# Tuning a minibinder against a DUF2808 domain

The target is a DUF2808 domain-containing protein from an unclassified Cyanobium, and the binder is an 89-residue miniprotein. Every structure and binding effect here is computed rather than measured, and could be mistaken.

Target sequence: MLRFHGLIGASLLGLCCSPLAFTAPAPAIELRGQTFFATPPWKLRLITYSPYKDDVGPEYFFSIDVPQTAEVPLAALEIMQTGGFDRNLFYDSARTHAFLGVPRHGGSRVPVEVTIHEATQVVRIVFPEPVQPGATVTVVLMPYRNPSQADTYMFAVTAFPFGPNPVSNPVGMASLRIYEPSWR

Starting design: DEEFEEFEFDFELFQKNPTPESLKKNLELLEKLVKFLEKNPDNEGLKKVFKEFYEFYKRLLEKNPELLKYKEIAEKYEAMEEVMEEMNQ

This is the structural model for those sequences.
Amino acid sequence: MLRFHGLIGASLLGLCCSPLAFTAPAPAIELRGQTFFATPPWKLRLITYSPYKDDVGPEYFFSIDVPQTAEVPLAALEIMQTGGFDRNLFYDSARTHAFLGVPRHGGSRVPVEVTIHEATQVVRIVFPEPVQPGATVTVVLMPYRNPSQADTYMFAVTAFPFGPNPVSNPVGMASLRIYEPSWR
Amino acid sequence: DEEFEEFEFDFELFQKNPTPESLKKNLELLEKLVKFLEKNPDNEGLKKVFKEFYEFYKRLLEKNPELLKYKEIAEKYEAMEEVMEEMNQ
Repeated sequence: MLRFHGLIGASLLGLCCSPLAFTAPAPAIELRGQTFFATPPWKLRLITYSPYKDDVGPEYFFSIDVPQTAEVPLAALEIMQTGGFDRNLFYDSARTHAFLGVPRHGGSRVPVEVTIHEATQVVRIVFPEPVQPGATVTVVLMPYRNPSQADTYMFAVTAFPFGPNPVSNPVGMASLRIYEPSWR
Repeated sequence: DEEFEEFEFDFELFQKNPTPESLKKNLELLEKLVKFLEKNPDNEGLKKVFKEFYEFYKRLLEKNPELLKYKEIAEKYEAMEEVMEEMNQ
């Protein structure tokens, strides 16, 4: 909330001597500021159309709303499995993608940069074009294969605001039920 | 039509209008996370997620202290507080 820093696009006197010291007014606000969502992203939904154990190439659709009242865009999500019998979901990060809207009614593609932390299996999704307040965004995680055991699999989602020193906020925990094939 | 598997959670509705039932369900999810962490005790990502969600429920209860009058909620929250204290040692 440091909107009154009134940046003037010149450098300050760093010493100068050179245009480097020039005079850009230093925005002291950035030195103190942490960035928060005013209202965090919400309405987490998680769905798949491939719900059977060992299904190959499933798509896990994580949808969230960035409320108008967030007052900052969404810069990143972290998604982590937090429950279920099998803990070894391996994602094809090259096929992870995002779009505005919800599954089967989706709009524009949203660029993503995806990394998977090997030790924790946290999937980090960065939006180089941050998602604006008022939008719904869907991220599609693509495990190579569904778990080998039927169970309820839980995932936690955490959101990061766009800005300096971002303070993350939980979005929620969601689950998928994975079934035995004989339930068709 | 394809089978549609989903689990929905409306976090903002929960924040604005927490009920004993909705909070109990959320604390049960946190208990399941603790059990999952016990199978994976060195996973720093699970610890981080636990701490983030615990701090959220703590703030929610500070704004809605009447929910602690429900014995099961108070017991579950106290158990999670103990887990949090153990993680900070």

The binder lays a short strand along the edge of a target sheet, with Phe7 and Phe9 forming backbone hydrogen bonds to target Leu46 and Leu44. Its first helix meets target Trp42. The second and third cover the sheet's face, from target Met80 and Thr82 across to Met154, Pro170 and Met173.

Each step mutates the binder's parent sequence, the best design so far, and is judged against it.

## The helices and a connecting loop

Step 1. Does the binder bind better with Phe11→Glu + Phe56→Tyr?

Prediction: No, much worse. In the parent, Phe11 of the first helix rests against target Trp42, and Phe56 of the third grazes target Pro170. The variant has no reliable docked position. Both mutations add polarity beside nonpolar rings, which may be costly, but this step cannot separate them.

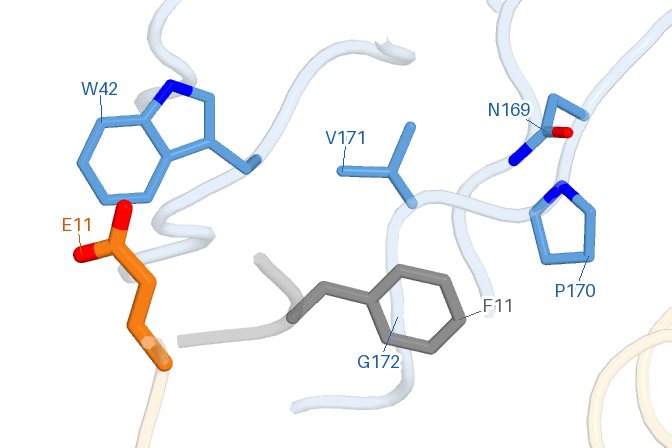
Phe11→Glu overlaid on the parent's pose near target Trp42, Pro170 and Val171, with the old side chain gray, the new one orange and target residues blue. Dashes in these pictures mark polar contacts in a single prediction; some don't hold up in repeat predictions, and the text doesn't count them.

Step 2. Does Asn43→Phe increase binding, decrease it or leave it unchanged?

Prediction: A large decrease. Asn43, in the loop before the third helix, touches target Thr120 and hydrogen-bonds to its backbone. Phenylalanine cannot make that bond and needs more room, either of which could explain why the complex becomes uncertain.

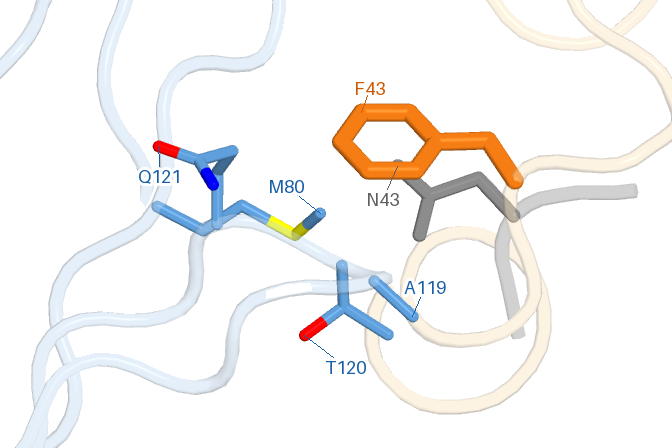
Asn43→Phe overlaid on the parent's pose, beside target Ala119 and Thr120.

Step 3. If we introduce Lys32→Glu + Gly45→Asp, should we expect improvement?

Prediction: No, expect a steep decline. Lys32 in the second helix lies against target Met154, while Gly45 in the third skims target Met80, Thr120 and Val122. No convincing pose remains. Aspartate may crowd a space that suits glycine, though the charge reversal at 32 could also matter.

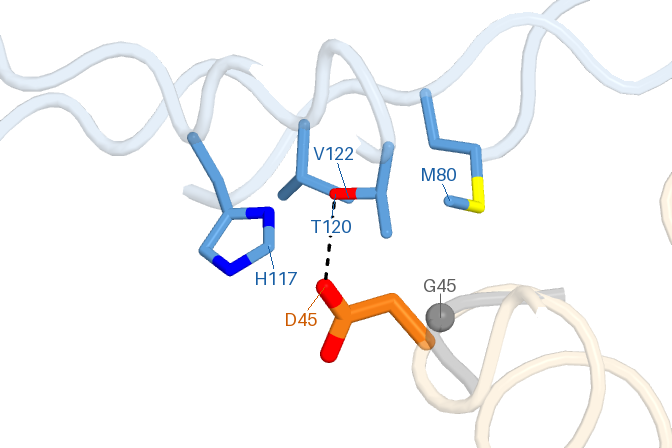
Gly45→Asp among target Met80, Thr120 and Val122.

Step 4. Is binding stronger with Leu29→Lys + Phe53→Leu?

Prediction: No, far weaker. Leu29 in the second helix contacts target Met154 and Met173, and Phe53 in the third covers target Ala156, Pro170, Gly172 and Met173. The variant cannot be placed with confidence. Adding a charge and shrinking a ring both plausibly spoil this hydrophobic patch.

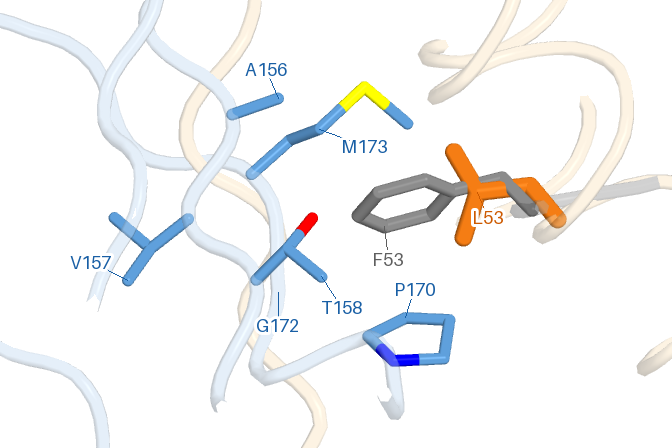
Phe53→Leu overlaid on the parent's pose, over target Ala156, Pro170, Gly172 and Met173.

## The strand and the second helix

Step 5. How does Glu8→Trp + Leu33→Ala + Tyr57→Phe affect binding?

Prediction: It falls sharply. In the parent, the strand's Glu8 lies along target Arg45, Leu33 of the second helix meets target Thr82, and Tyr57 of the third brushes target Met173. Docking becomes unreliable. Alanine may leave a gap and tryptophan gives up a charge that complements arginine, but no mutation is isolated.

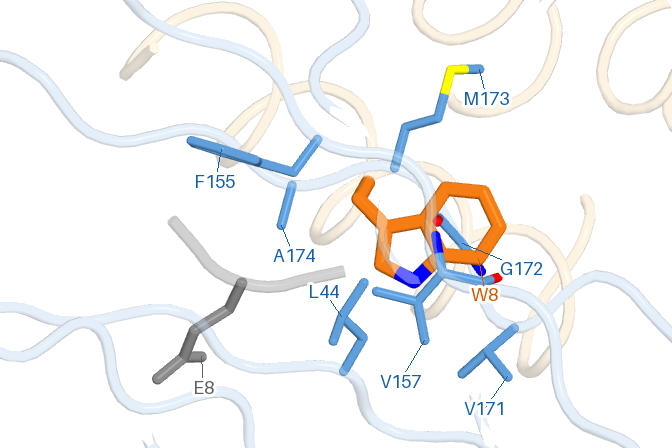
Glu8→Trp overlaid on the parent's pose, with target Leu44, Phe155 and Val171 to Ala174 drawn.

Step 6. Should Leu29→Phe improve the binder?

Prediction: No, expect a large decline. Leucine's contacts with target Met154 and Met173 give way to an uncertain complex. Phenylalanine is also hydrophobic, so shape is the likelier problem: a broad, rigid ring may not fit here.

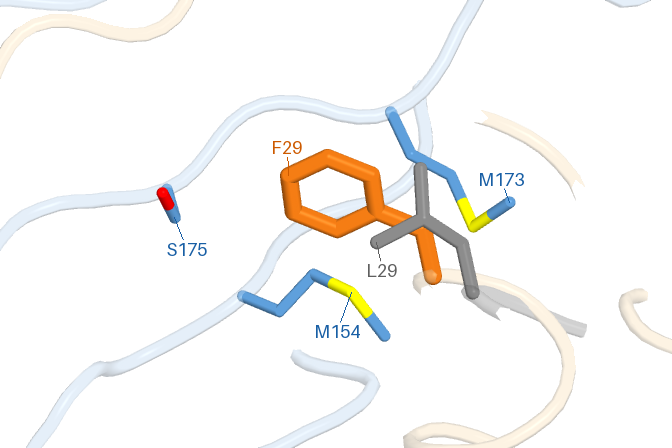
Leu29→Phe beside target Met154, Met173 and Ser175.

Step 7. Does the binder do better with Glu3→Lys + Phe9→Tyr + Leu33→Tyr?

Prediction: No, much worse. Glu3, just before the strand, only grazes target Tyr49. Phe9 pairs with target Leu44 and rests on Gly172, while Leu33 contacts target Thr82. The variant finds no dependable pose. The new hydroxyls may be hard to accommodate in a packed interface, although any of the mutations could be responsible.

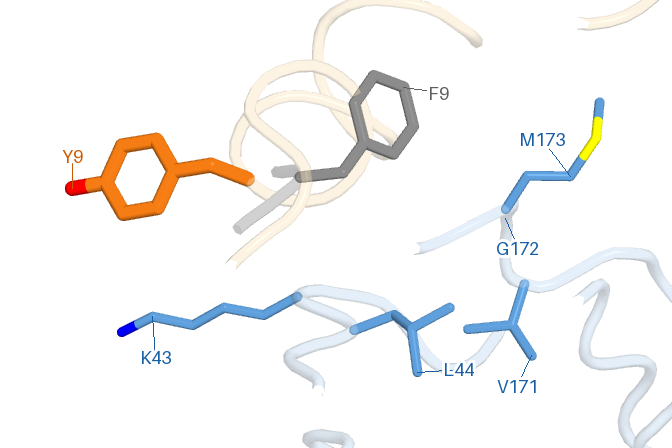
Phe9→Tyr near target Leu44, Val171 and Gly172.

## Around target Pro170 and Met173

Step 8. Does Phe7→Tyr + Glu52→Leu raise binding, lower it or leave it alone?

Prediction: It raises it, and both mutations enter the parent sequence. Tyr7 keeps the backbone bond to target Leu46 and the contacts with Ala174 and Ser175, and also reaches Met173. In the third helix, Glu52 hydrogen-bonds to target Thr158 and Ser168, whereas Leu52 nestles against Thr158 and Pro170. Nonpolar packing may be worth more than those bonds, but the gain belongs to the pair.

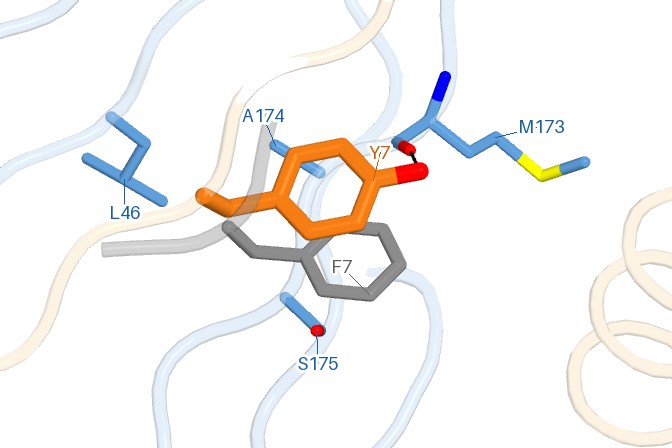
Phe7→Tyr beside target Leu46, Met173, Ala174 and Ser175.

Step 9. With Asn26→Glu, should we expect improvement?

Prediction: Yes, and the mutation is kept. This second-helix position only brushes target Met173 before and after, so its contacts do not explain the gain. Glutamate generally favors helices more than asparagine does, which might help.

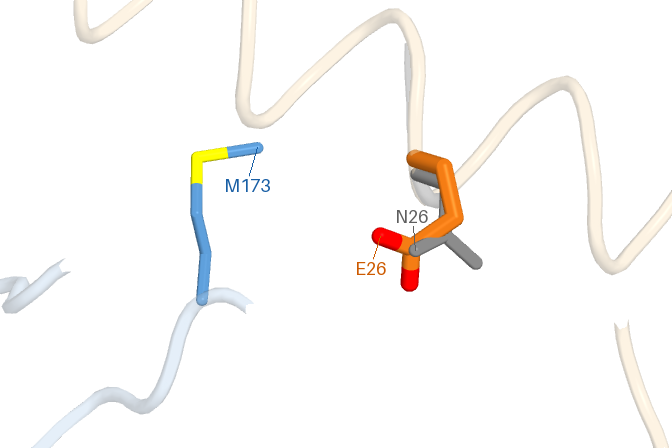
Asn26→Glu next to target Met173.

Step 10. Is binding better with Phe56→Tyr alone?

Prediction: No, far worse. Either ring sits on target Pro170, but elsewhere Phe11 loses contact with target Val171, and Tyr7 loses a hydrogen bond it makes to the target Met173 backbone in the current parent. The added hydroxyl may disturb the surrounding packing. It could also account for step 1, leaving the effect of Glu11 unknown.

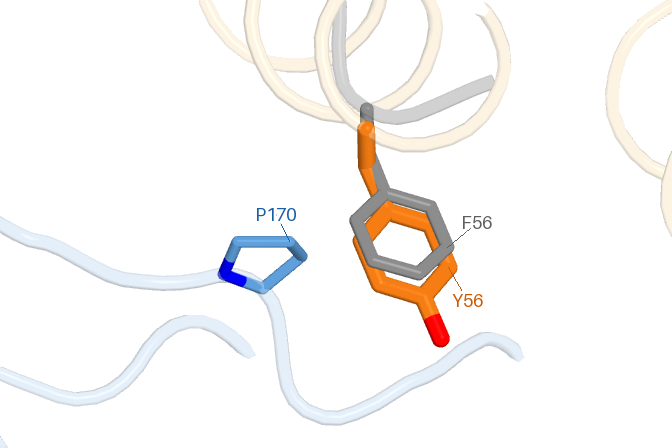
Phe56→Tyr against target Pro170.

## Target Arg87, Trp42 and the methionines

Step 11. What does Phe36→Leu + Lys39→Arg do to binding?

Prediction: It decreases it greatly. Phe36 in the second helix spans target Gln81, Thr82, Gly83 and Arg87, while Lys39 makes a backbone hydrogen bond with that arginine. The variant has no trustworthy pose. Leucine may cover too little of this surface, though the bulkier Arg39 may contribute.

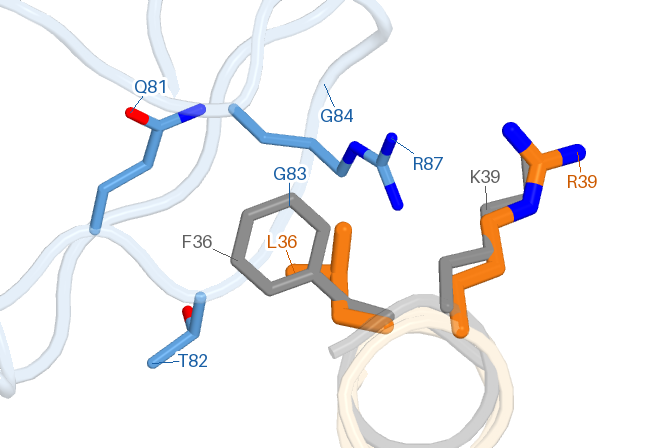
Phe36→Leu + Lys39→Arg overlaid on the parent's pose, near target Gln81, Thr82, Gly83 and Arg87.

Step 12. Should we expect a gain from Phe11→Ser + Leu13→Glu + Leu29→Met?

Prediction: Yes, and all three carry forward. Phe11's packing on target Pro170 and Val171 gives way to serine's light touch on Pro41, Trp42, Lys43 and Val171. Position 13, also in the first helix, has no lasting target contact either way. Met29 keeps target Met154 and Met173 and adds Ala174. Meanwhile Tyr57 settles onto target Met173, and Tyr7 loses its packing and hydrogen bond there.

Flexible methionine may fit where step 6's ring does not, but its share of the gain is unknown. A ring at 11 appears dispensable in this combination.

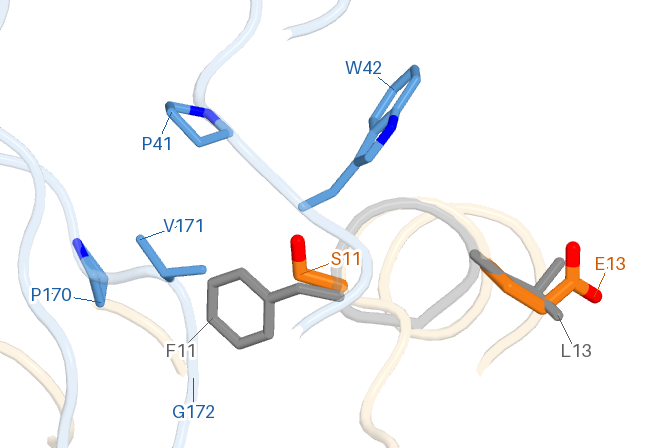
Phe11→Ser + Leu13→Glu with target Pro41, Trp42, Pro170 and Val171.

## Along the paired strand

Step 13. Does the binder bind better with Glu5→Ala?

Prediction: No, about the same, so the parent stays. Alanine keeps the backbone bond to target Thr48 but gives up glutamate's contact with Arg177 and hydrogen bond to Tyr179. Nearby, Glu3 and Phe4 pick up target Tyr52 and Ile47, respectively, while Lys39 stops resting on target Arg87. The backbone seems to matter more here than the side chain.

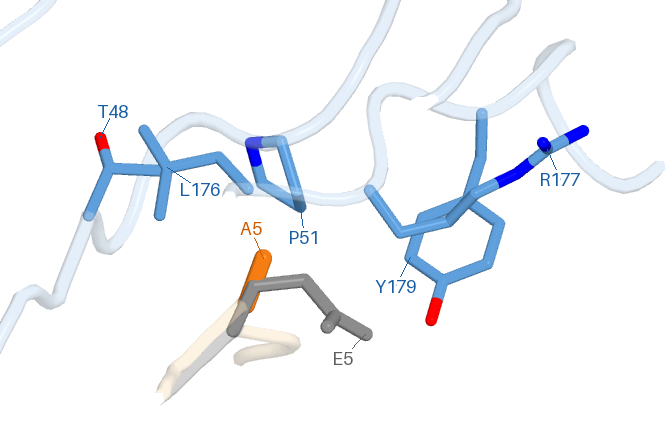
Glu5→Ala near target Thr48, Arg177 and Tyr179.

Step 14. Is binding increased, decreased or unchanged by Glu6→Phe + Tyr7→Phe + Leu52→Gly?

Prediction: Decreased. Phe6 contacts target Ile47 as glutamate does, and Phe4 joins it. Phe7 keeps the strand pairing and adds contact with target Met173. Gly52, however, loses target Thr158 and scarcely reaches Pro170. That lost packing, along with glycine's tendency to loosen helices, is a plausible but untested cause.

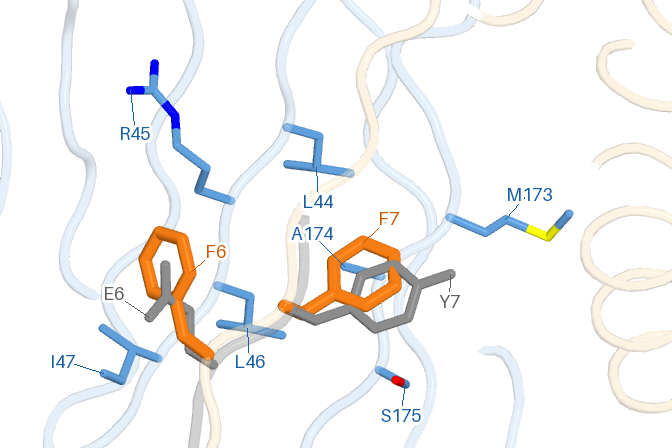
Tyr7→Phe + Glu6→Phe alongside target Leu46, Ile47 and Met173 to Ser175.

Step 15. If we introduce Glu8→Ile + Glu12→Tyr + Leu33→Phe, should the binder improve?

Prediction: No, expect no meaningful change, and the parent stays. The positions keep their respective target partners: Arg45, Trp42 and Thr82. Phe4 gains target Ile47 and Val49 gains target Met80, while Lys39 again slips off target Arg87. The extra hydrophobic surface brings no net benefit, though opposing effects could cancel.

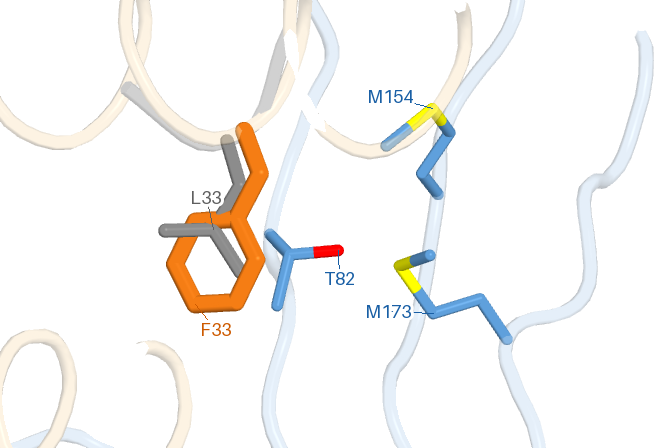
Leu33→Phe near target Thr82, Met154 and Met173.

## The resulting complex

The best design comes from step 12 and carries Phe7→Tyr + Phe11→Ser + Leu13→Glu + Asn26→Glu + Leu29→Met + Glu52→Leu. It is predicted to bind far better than the start, with a confidently modelled interface.

Best sequence: DEEFEEYEFDSEEFQKNPTPESLKKELEMLEKLVKFLEKNPDNEGLKKVFKLFYEFYKRLLEKNPELLKYKEIAEKYEAMEEVMEEMNQ

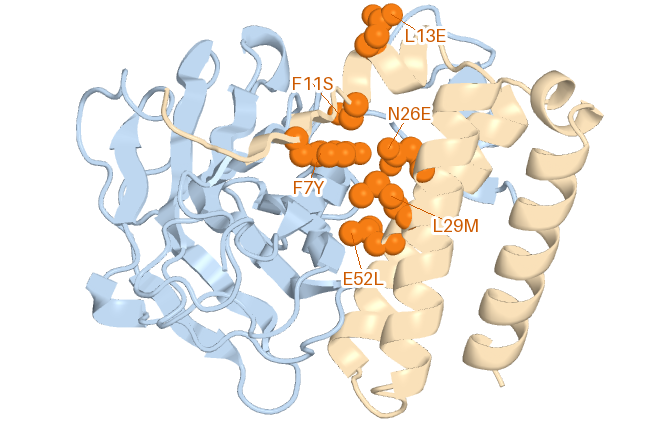
The whole complex, with the target pale blue, the binder pale orange and side chains that differ from the start as orange spheres.

## What this target wants

The predictions favor a binder strand paired through positions 5, 7 and 9 with target Thr48, Leu46 and Leu44, with Tyr7 and Phe9 lying on the sheet. Beside it, they favor hydrophobic cover over the target's Met154, Pro170 and Met173: flexible methionine at 29, leucine at 52, and phenylalanine at 53 and 56.

Toward target Met80, Thr82 and Arg87, the favored design keeps leucine at 33 and 46, a ring at 36, glycine at 45 and Asn43's hydrogen bond to target Thr120. Glutamate is preferred to asparagine at 26. Position 5 tolerates alanine, and positions 8, 11, 12 and 33 accept some substitutions in combination.

The clearest changes to avoid are phenylalanine at 29 or 43 and tyrosine at 56, each predicted to be very damaging alone. Charges at 29 or 45 and smaller side chains at 33, 36, 52 or 53 also look risky, though that evidence comes only from combined mutations.